# Changing a nanobody against Umboniibacter thioredoxin

The target is a thioredoxin from Umboniibacter, possibly one domain of the full protein.

Target sequence: MTKFPYLIEADAVQDLLANNGTAVINLVAAWCPDCYEAQAANIDALRSPLVEDGVLFANLLVQEHKHEYLSPLHQALTLGFGGHGFPRTVLILNGEPVSSDNVEITDETALNQLASSFLQLIK

Starting nanobody sequence: QVQLVESGGGLVQAGGSLRLSCAASGSLDSIVAAGWYRQAPGKQRELVAAIIGGKMIVYADSVKGRFTLSRDNAKNTVYLQMNSLKPEDTAVYYCNVVNSGQYWGQGTQVTVSS

The site spans two helical stretches of the target, around Gln14 and from Pro72 to Gly80, plus a strand carrying Pro97. The binder meets it with CDR1 Val32, several CDR2 residues, and framework Tyr37, Leu47 and Trp104. Numbering is sequential along each chain, with no antibody scheme.

All structures and binding changes here are computed, not measured. Each candidate is compared with the parent, the best design so far.

## 1. M56Y

Binder Met56, in CDR2, packs against target Gly80 and Pro97. The predicted effect of M56Y on affinity is detrimental. The candidate has no reliable pose, so contacts cannot explain the loss. The parent stays.

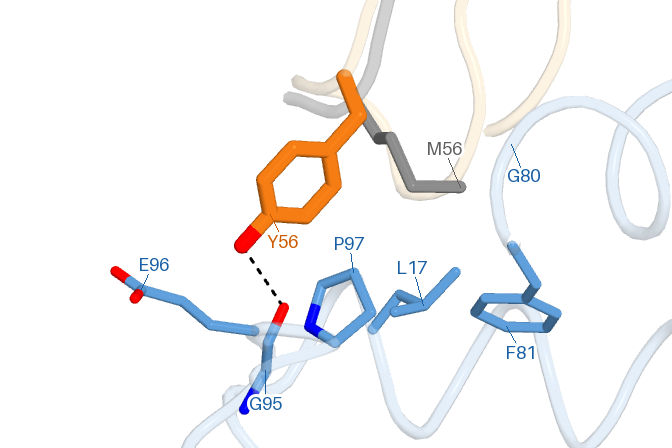
M56Y near target Gly80 and Pro97, with the old side chain gray, the new one orange and target residues blue. In every panel, a dashed line is a polar contact in that particular model; some don't hold up in repeat predictions, and the text doesn't count them.

## 2. V98H

Binder Val98, in CDR3, only grazes target Gln14. Should V98H be adopted, the target is predicted to be held far more tightly. His98 hydrogen-bonds to target Asp11 and packs against it and Leu73. Binder Asn96 and Gln102 also reach target Pro72, and Lys55 reaches Gly95. The imidazole probably suits this spot by offering a polar edge to the carboxylate and a flat face to the leucine. V98H is carried forward.

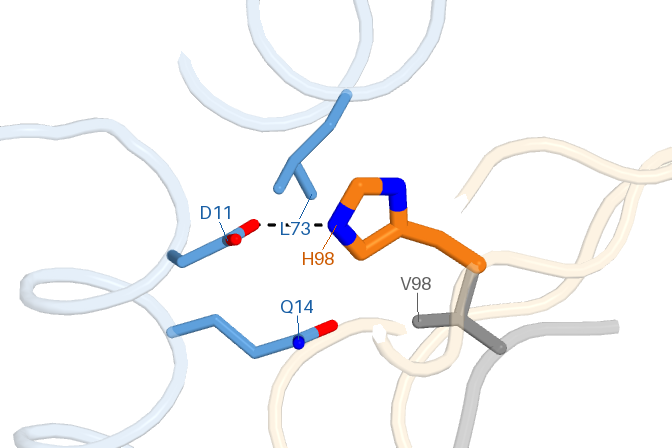
V98H with target Asp11, Gln14 and Leu73.

## 3. A33S, G53D and H98F

Binder Ala33 (CDR1) brushes target Gln14 and Leu73, Gly53 (CDR2) brushes Gln14, Leu17 and Ala18, and His98 bonds to Asp11. The computed verdict on the three changes is greatly reduced binding. No dependable pose emerges. Phenylalanine cannot keep histidine's hydrogen bond, but the blame cannot be apportioned, and all three are dropped.

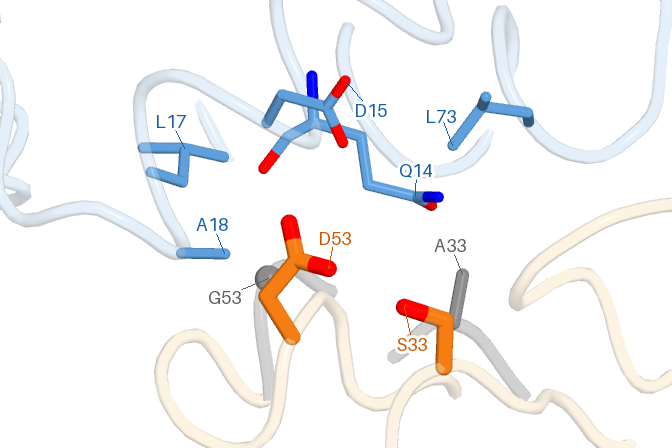
G53D and A33S near target Gln14, Leu17, Ala18 and Leu73.

## 4. V32N, A33K and Q102D

Binder Val32 packs on target Gln14, Ala33 skims Gln14 and Leu73, and Gln102 (CDR3) rests on Pro72. With these changes, the complex is predicted to form more readily. Lys33 packs on Gln14 and Leu73, Asp102 keeps Pro72, and Asn32 touches Gln14 only lightly, while binder Ile52 gains contact with it. No one change can be credited. All three enter the parent.

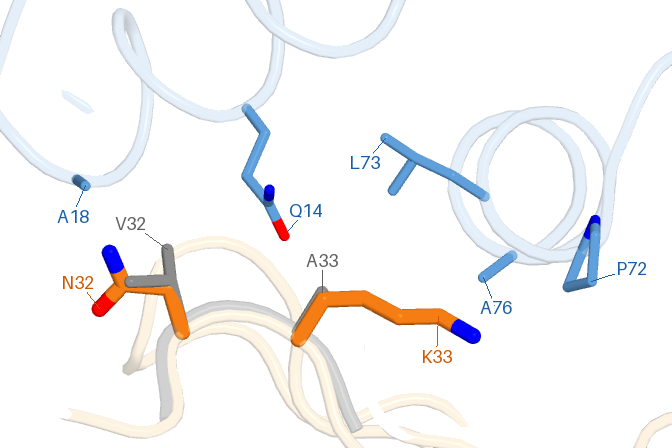
A33K and V32N near target Gln14, Pro72 and Leu73.

## 5. H98K

Binder His98 hydrogen-bonds to target Asp11 and packs on Asp11 and Leu73. The modelled effect of H98K on affinity is strongly detrimental. Lys98 forms a salt bridge with Asp11, and binder Lys33 forms another with target Asp15. However, both positions lose Leu73, and binder Tyr37 loses its hydrogen bond to the Pro72 backbone. Exposed charge pairs apparently do not repay the lost packing and bonding. His98 stays.

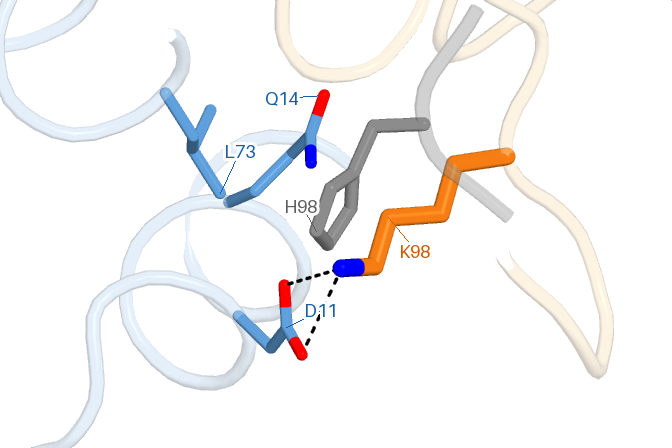
H98K with target Asp11, Gln14 and Leu73.

## 6. G53V, V58A and D102W

In the parent, binder Gly53 makes a backbone hydrogen bond to target Gln14, Val58 (CDR2) packs on Leu79 and Gly80, and Asp102 lies against Pro72. Should these changes be adopted, the target is expected to be held far more weakly. The pose is too uncertain to single out a cause, and none is kept.

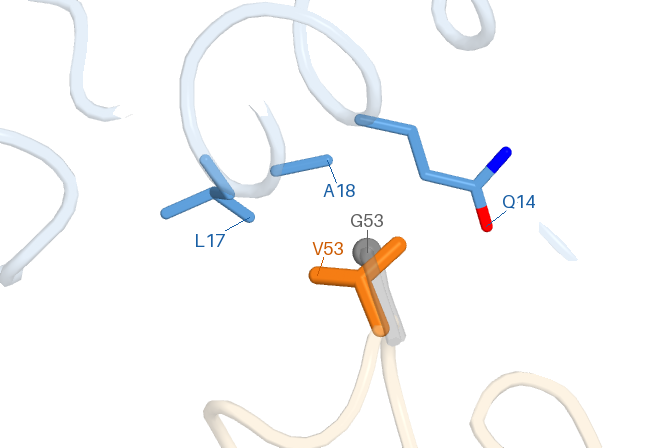
G53V near target Gln14, Leu17 and Ala18.

## 7. K55V

Binder Lys55, in CDR2, hydrogen-bonds to target Asn20 and the Leu17 backbone, and packs on Leu17 and Gly95. The predicted verdict on K55V is reduced binding. Val55 makes no lasting contact, and binder Lys33 loses target Leu73. Valine probably lacks both the reach and the donor group that this edge of the site uses. Lys55 stays.

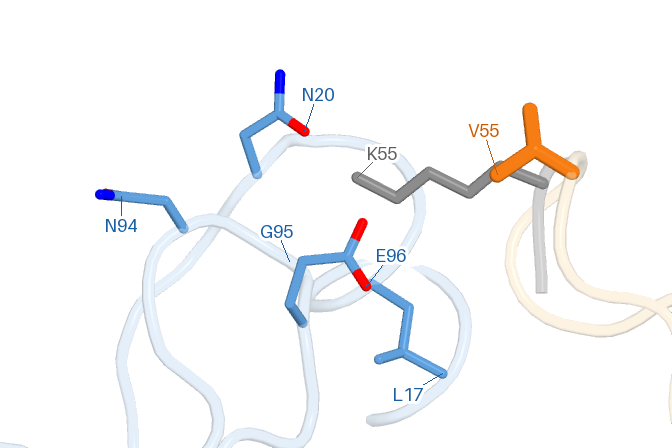
K55V near target Leu17, Asn20 and Gly95.

## 8. M56Y

Binder Met56 still packs on target Gly80 and Pro97, in a parent now changed at positions 32, 33, 98 and 102. Upon M56Y, the modelled complex forms more readily. Tyr56 packs on target Leu17, Gly95, Glu96 and Pro97 and hydrogen-bonds to the Gly95 backbone. Binder Ile52 trades Gln14 for Leu17, which Lys55 stops packing against.

The ring seems to span helix and strand, with its hydroxyl able to bond at the rim. The same change lost in candidate 1, so it probably needs the intervening changes to settle the pose. M56Y is carried forward.

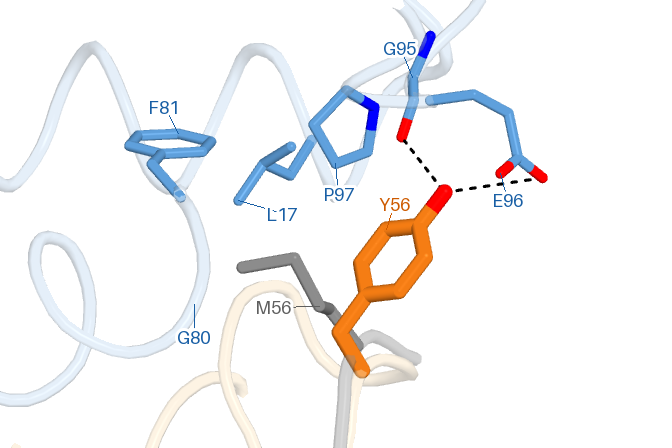
M56Y with target Leu17, Gly95, Glu96 and Pro97.

## 9. D102W

Binder Asp102 packs on target Pro72. The expected effect of D102W on affinity is strongly detrimental. Trp102 lies on target Leu73 instead. Binder Val58 gains Ala76, but Lys33 loses Leu73, Asn32 loses Gln14 and Ile52 loses Leu17. The bulky indole may displace its neighbours. Asp102 stays.

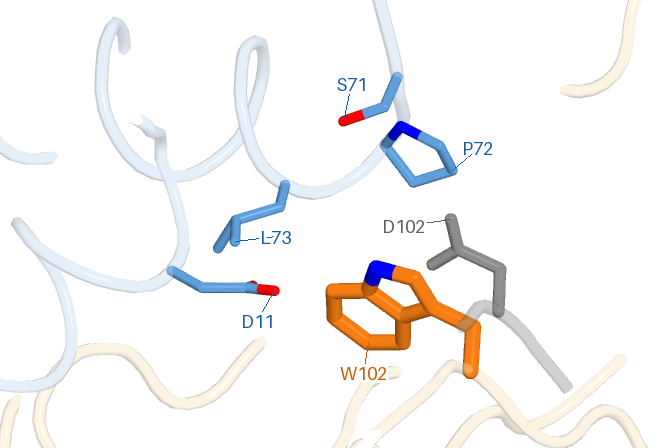
D102W near target Pro72 and Leu73.

## 10. N32P, Y56M and H98L

Binder Asn32 now packs on target Gln14, Tyr56 spans Leu17 and Gly95 to Pro97, and His98 engages Asp11 and Leu73. Should these changes be adopted, the target is predicted to be held more weakly. Pro32 has no stable contact, and Met56 lies on target Gly80, Phe81 and Pro97. Leu98 packs on Pro72 and Leu73 and bonds through its backbone to Gln14. Losing the hydrogen bonds to Asp11 and Gly95 plausibly contributes, though the changes are not separated. The parent stays.

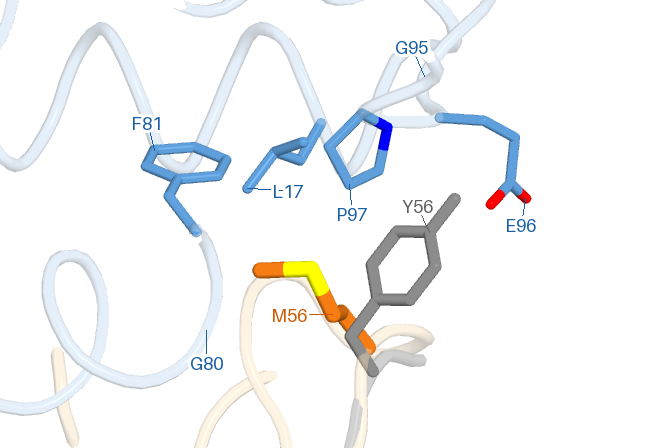
Y56M with target Gly80, Phe81, Gly95 and Pro97.

## 11. Y59W

Binder Tyr59, in CDR2, scarcely reaches target Leu79. The computed verdict on Y59W is greatly reduced binding. Trp59 is just as marginal, and binder Tyr56 loses its packing on target Gly95. So small a difference in contacts does not explain the size of the loss. Tyr59 stays.

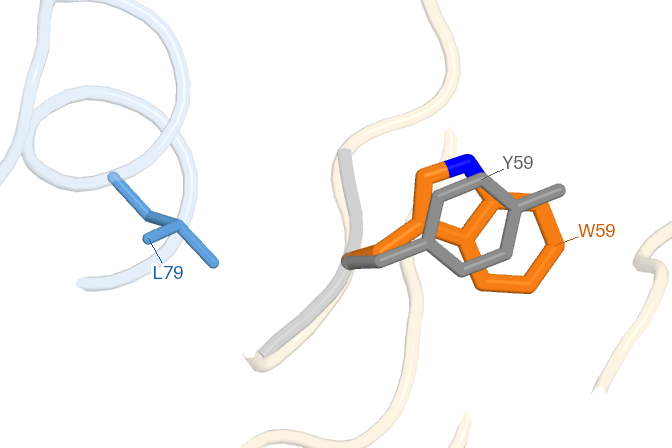
Y59W beside target Leu79.

## 12. Y56W, Y59K and D102L

Binder Tyr56 covers target Leu17 and Gly95 to Pro97, Tyr59 grazes Leu79, and Asp102 meets Pro72. With these changes, the complex is predicted to form far less readily. The pose shifts: Trp56 packs on target Asp11 and Ala12 and hydrogen-bonds to Asp15, Lys59 brushes target Tyr6, and Leu102 brushes target Asp53 and Gly54. The new contacts appear to be a poor substitute for the old arrangement. None of the changes is kept.

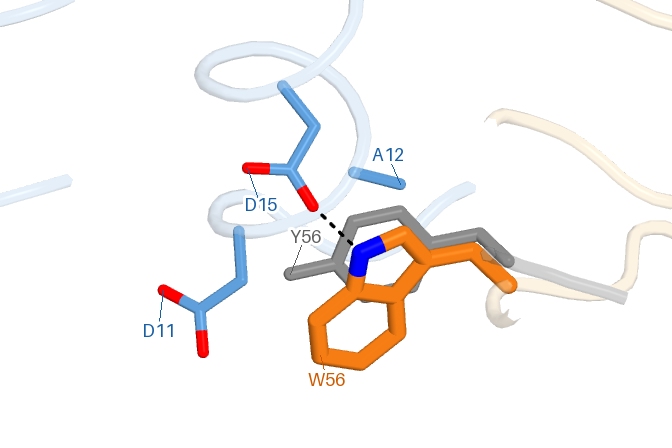
Y56W with target Asp11, Ala12 and Asp15, the parent superimposed on the candidate.

## 13. G53F

The backbone of binder Gly53 hydrogen-bonds to target Gln14. The predicted effect of G53F on affinity is strongly detrimental. No credible pose is found. With the loop's backbone so close to the target helix, there may be no room for a ring. Gly53 stays.

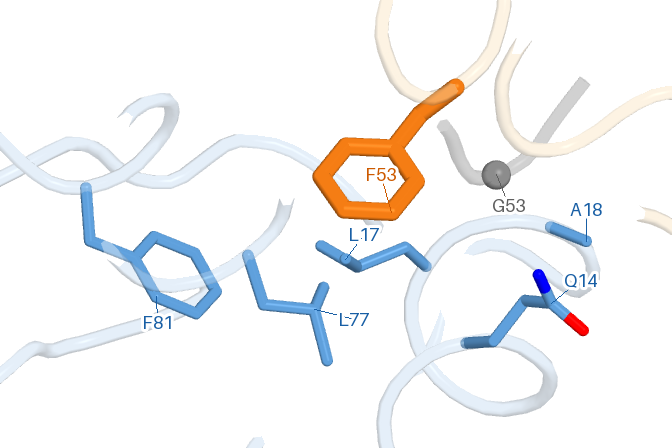
G53F near target Gln14, Leu17 and Ala18.

## 14. G53S

This candidate puts a small polar side chain on binder position 53, where glycine bonds to target Gln14. Should G53S be adopted, the target is expected to be held far more weakly. Ser53 keeps that bond, adds one to the Gln14 backbone and packs on Ala18. Binder Lys33 moves from Leu73 to Gln14, while Asn32 loses Gln14 and Ile52 loses Leu17. Even serine may push the loop out of place or disfavor a backbone shape that glycine allows. It is dropped.

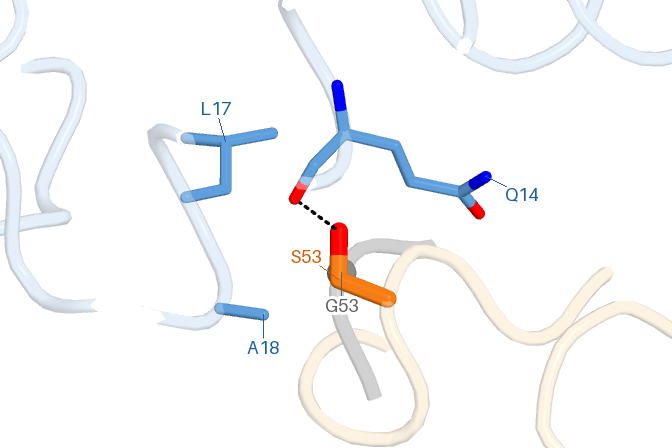
G53S with target Gln14, Leu17 and Ala18.

## 15. K33A

Binder Lys33 packs on target Leu73. The predicted verdict on K33A is essentially unchanged binding. Ala33 only skims Gln14 and Leu73. Binder Asn32 swaps its packing on Gln14 for a backbone hydrogen bond, Asn96 gains Pro72, and Tyr56 loses Leu17. Lysine therefore seems dispensable in this background, though the parent retains it.

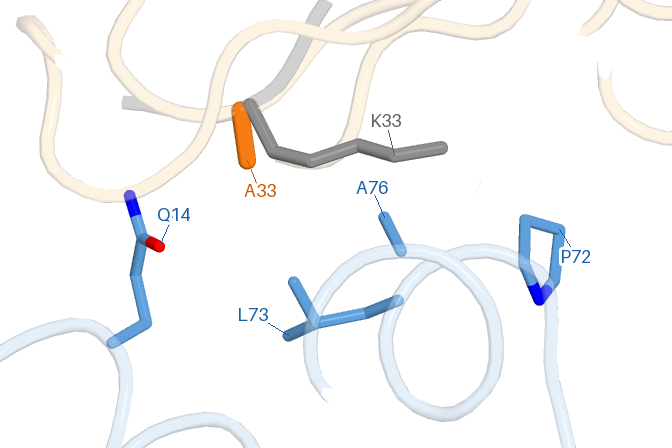
K33A near target Gln14 and Leu73.

## 16. K33W

Here the binder lysine resting on target Leu73 becomes an aromatic residue. Upon K33W, the modelled complex forms far less readily. Trp33 packs on target Gln14, Pro72, Leu73 and Ala76, while binder Tyr56 loses Leu17. A space that accepts alanine or flexible lysine may be wedged open by a rigid indole, despite the added contact. Lys33 stays.

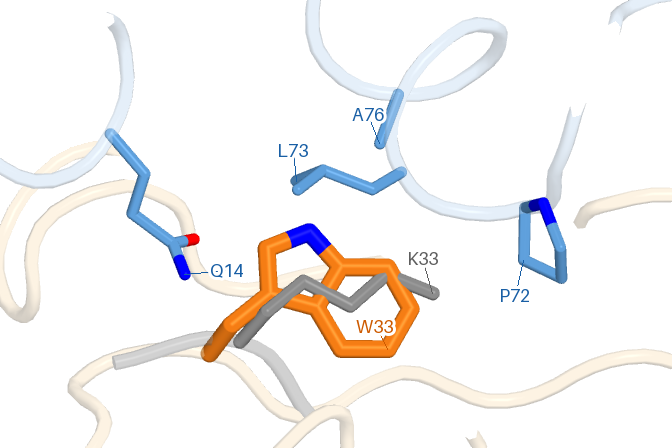
K33W with target Gln14, Pro72, Leu73 and Ala76.

## 17. G53L

Binder Gly53, with its backbone bond to target Gln14, becomes leucine. The computed effect of G53L on affinity is strongly detrimental. There is no trustworthy pose to inspect, but the result fits the inference that this position tolerates side chains poorly, whatever their chemistry. Gly53 stays.

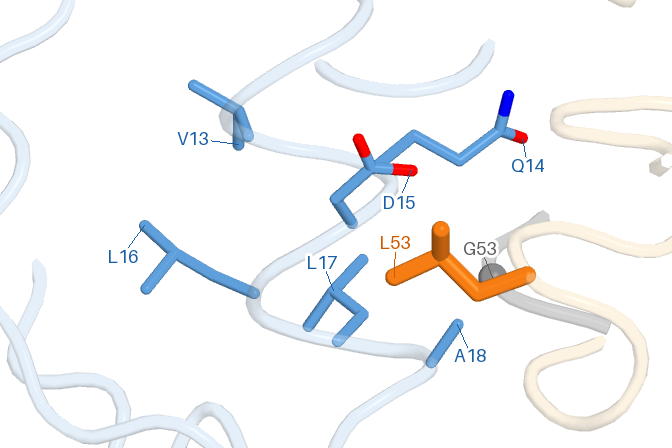
G53L near target Gln14, Leu17 and Ala18, with the candidate laid onto the parent's pose.

## 18. N32K, K33W and K55A

Binder Asn32 packs on target Gln14, Lys33 packs on Leu73, and Lys55 hydrogen-bonds to Leu17 and Asn20. Should these changes be adopted, the target is predicted to be held far more weakly. No convincing pose results. K33W was unfavorable alone and alanine cannot make the lysine's side-chain bonds, but the part played by N32K is unknown. The parent stays.

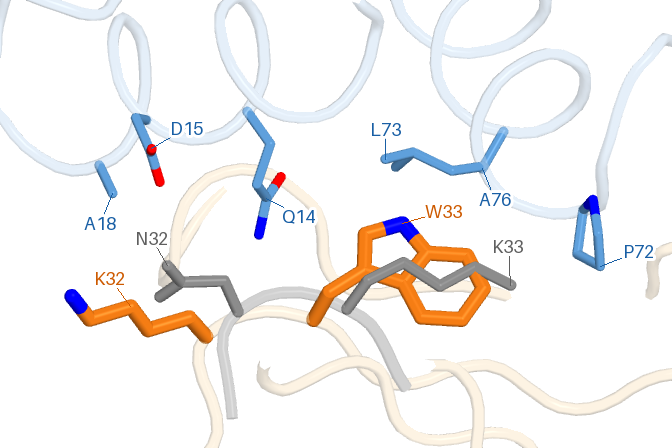
K33W and N32K near target Gln14, Asp15 and Leu73.

## The best design

Candidate 8 is best overall, carrying V32N, A33K, M56Y, V98H and Q102D. It is predicted to bind far better than the starting design, with a confidently modelled interface.

Final sequence: QVQLVESGGGLVQAGGSLRLSCAASGSLDSINKAGWYRQAPGKQRELVAAIIGGKYIVYADSVKGRFTLSRDNAKNTVYLQMNSLKPEDTAVYYCNVHNSGDYWGQGTQVTVSS

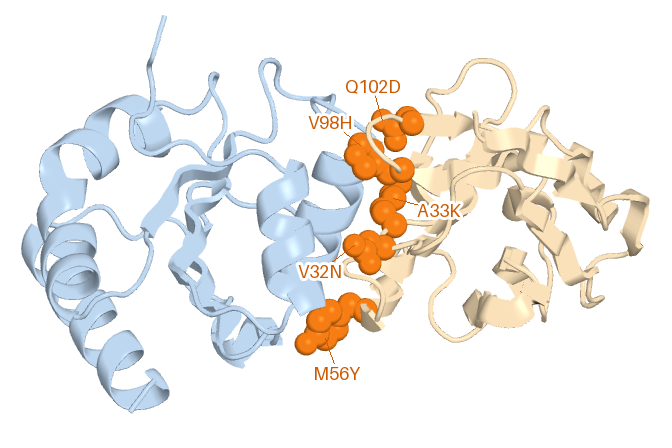
The whole final complex, with the target pale blue, the binder pale orange and side chains that differ from the start as orange spheres.

## What this target wants

The predictions favor histidine at binder position 98, pairing a hydrogen bond to target Asp11 with packing on Leu73. In CDR2 they favor glycine at 53 against target Gln14, and a long donor such as lysine at 55 for Asn20 and the Leu17 backbone. Tyrosine at 56, reaching Leu17 and Gly95 to Pro97, is favored only after the CDR1 and CDR3 changes.

Binder Tyr37, Leu47, Ile52, Val58 and Trp104 supply largely hydrophobic cover for the target helix from Pro72 to Gly80, though none was changed alone. Position 33 accepts alanine or lysine, while the separate contributions of Asn32 and Asp102 remain unresolved.

The predictions argue against side chains at 53, tryptophan at 33, 59 or 102, and giving up the histidine's packing for a salt bridge. Here, added local contact often comes with weaker predicted binding when neighbouring residues lose theirs.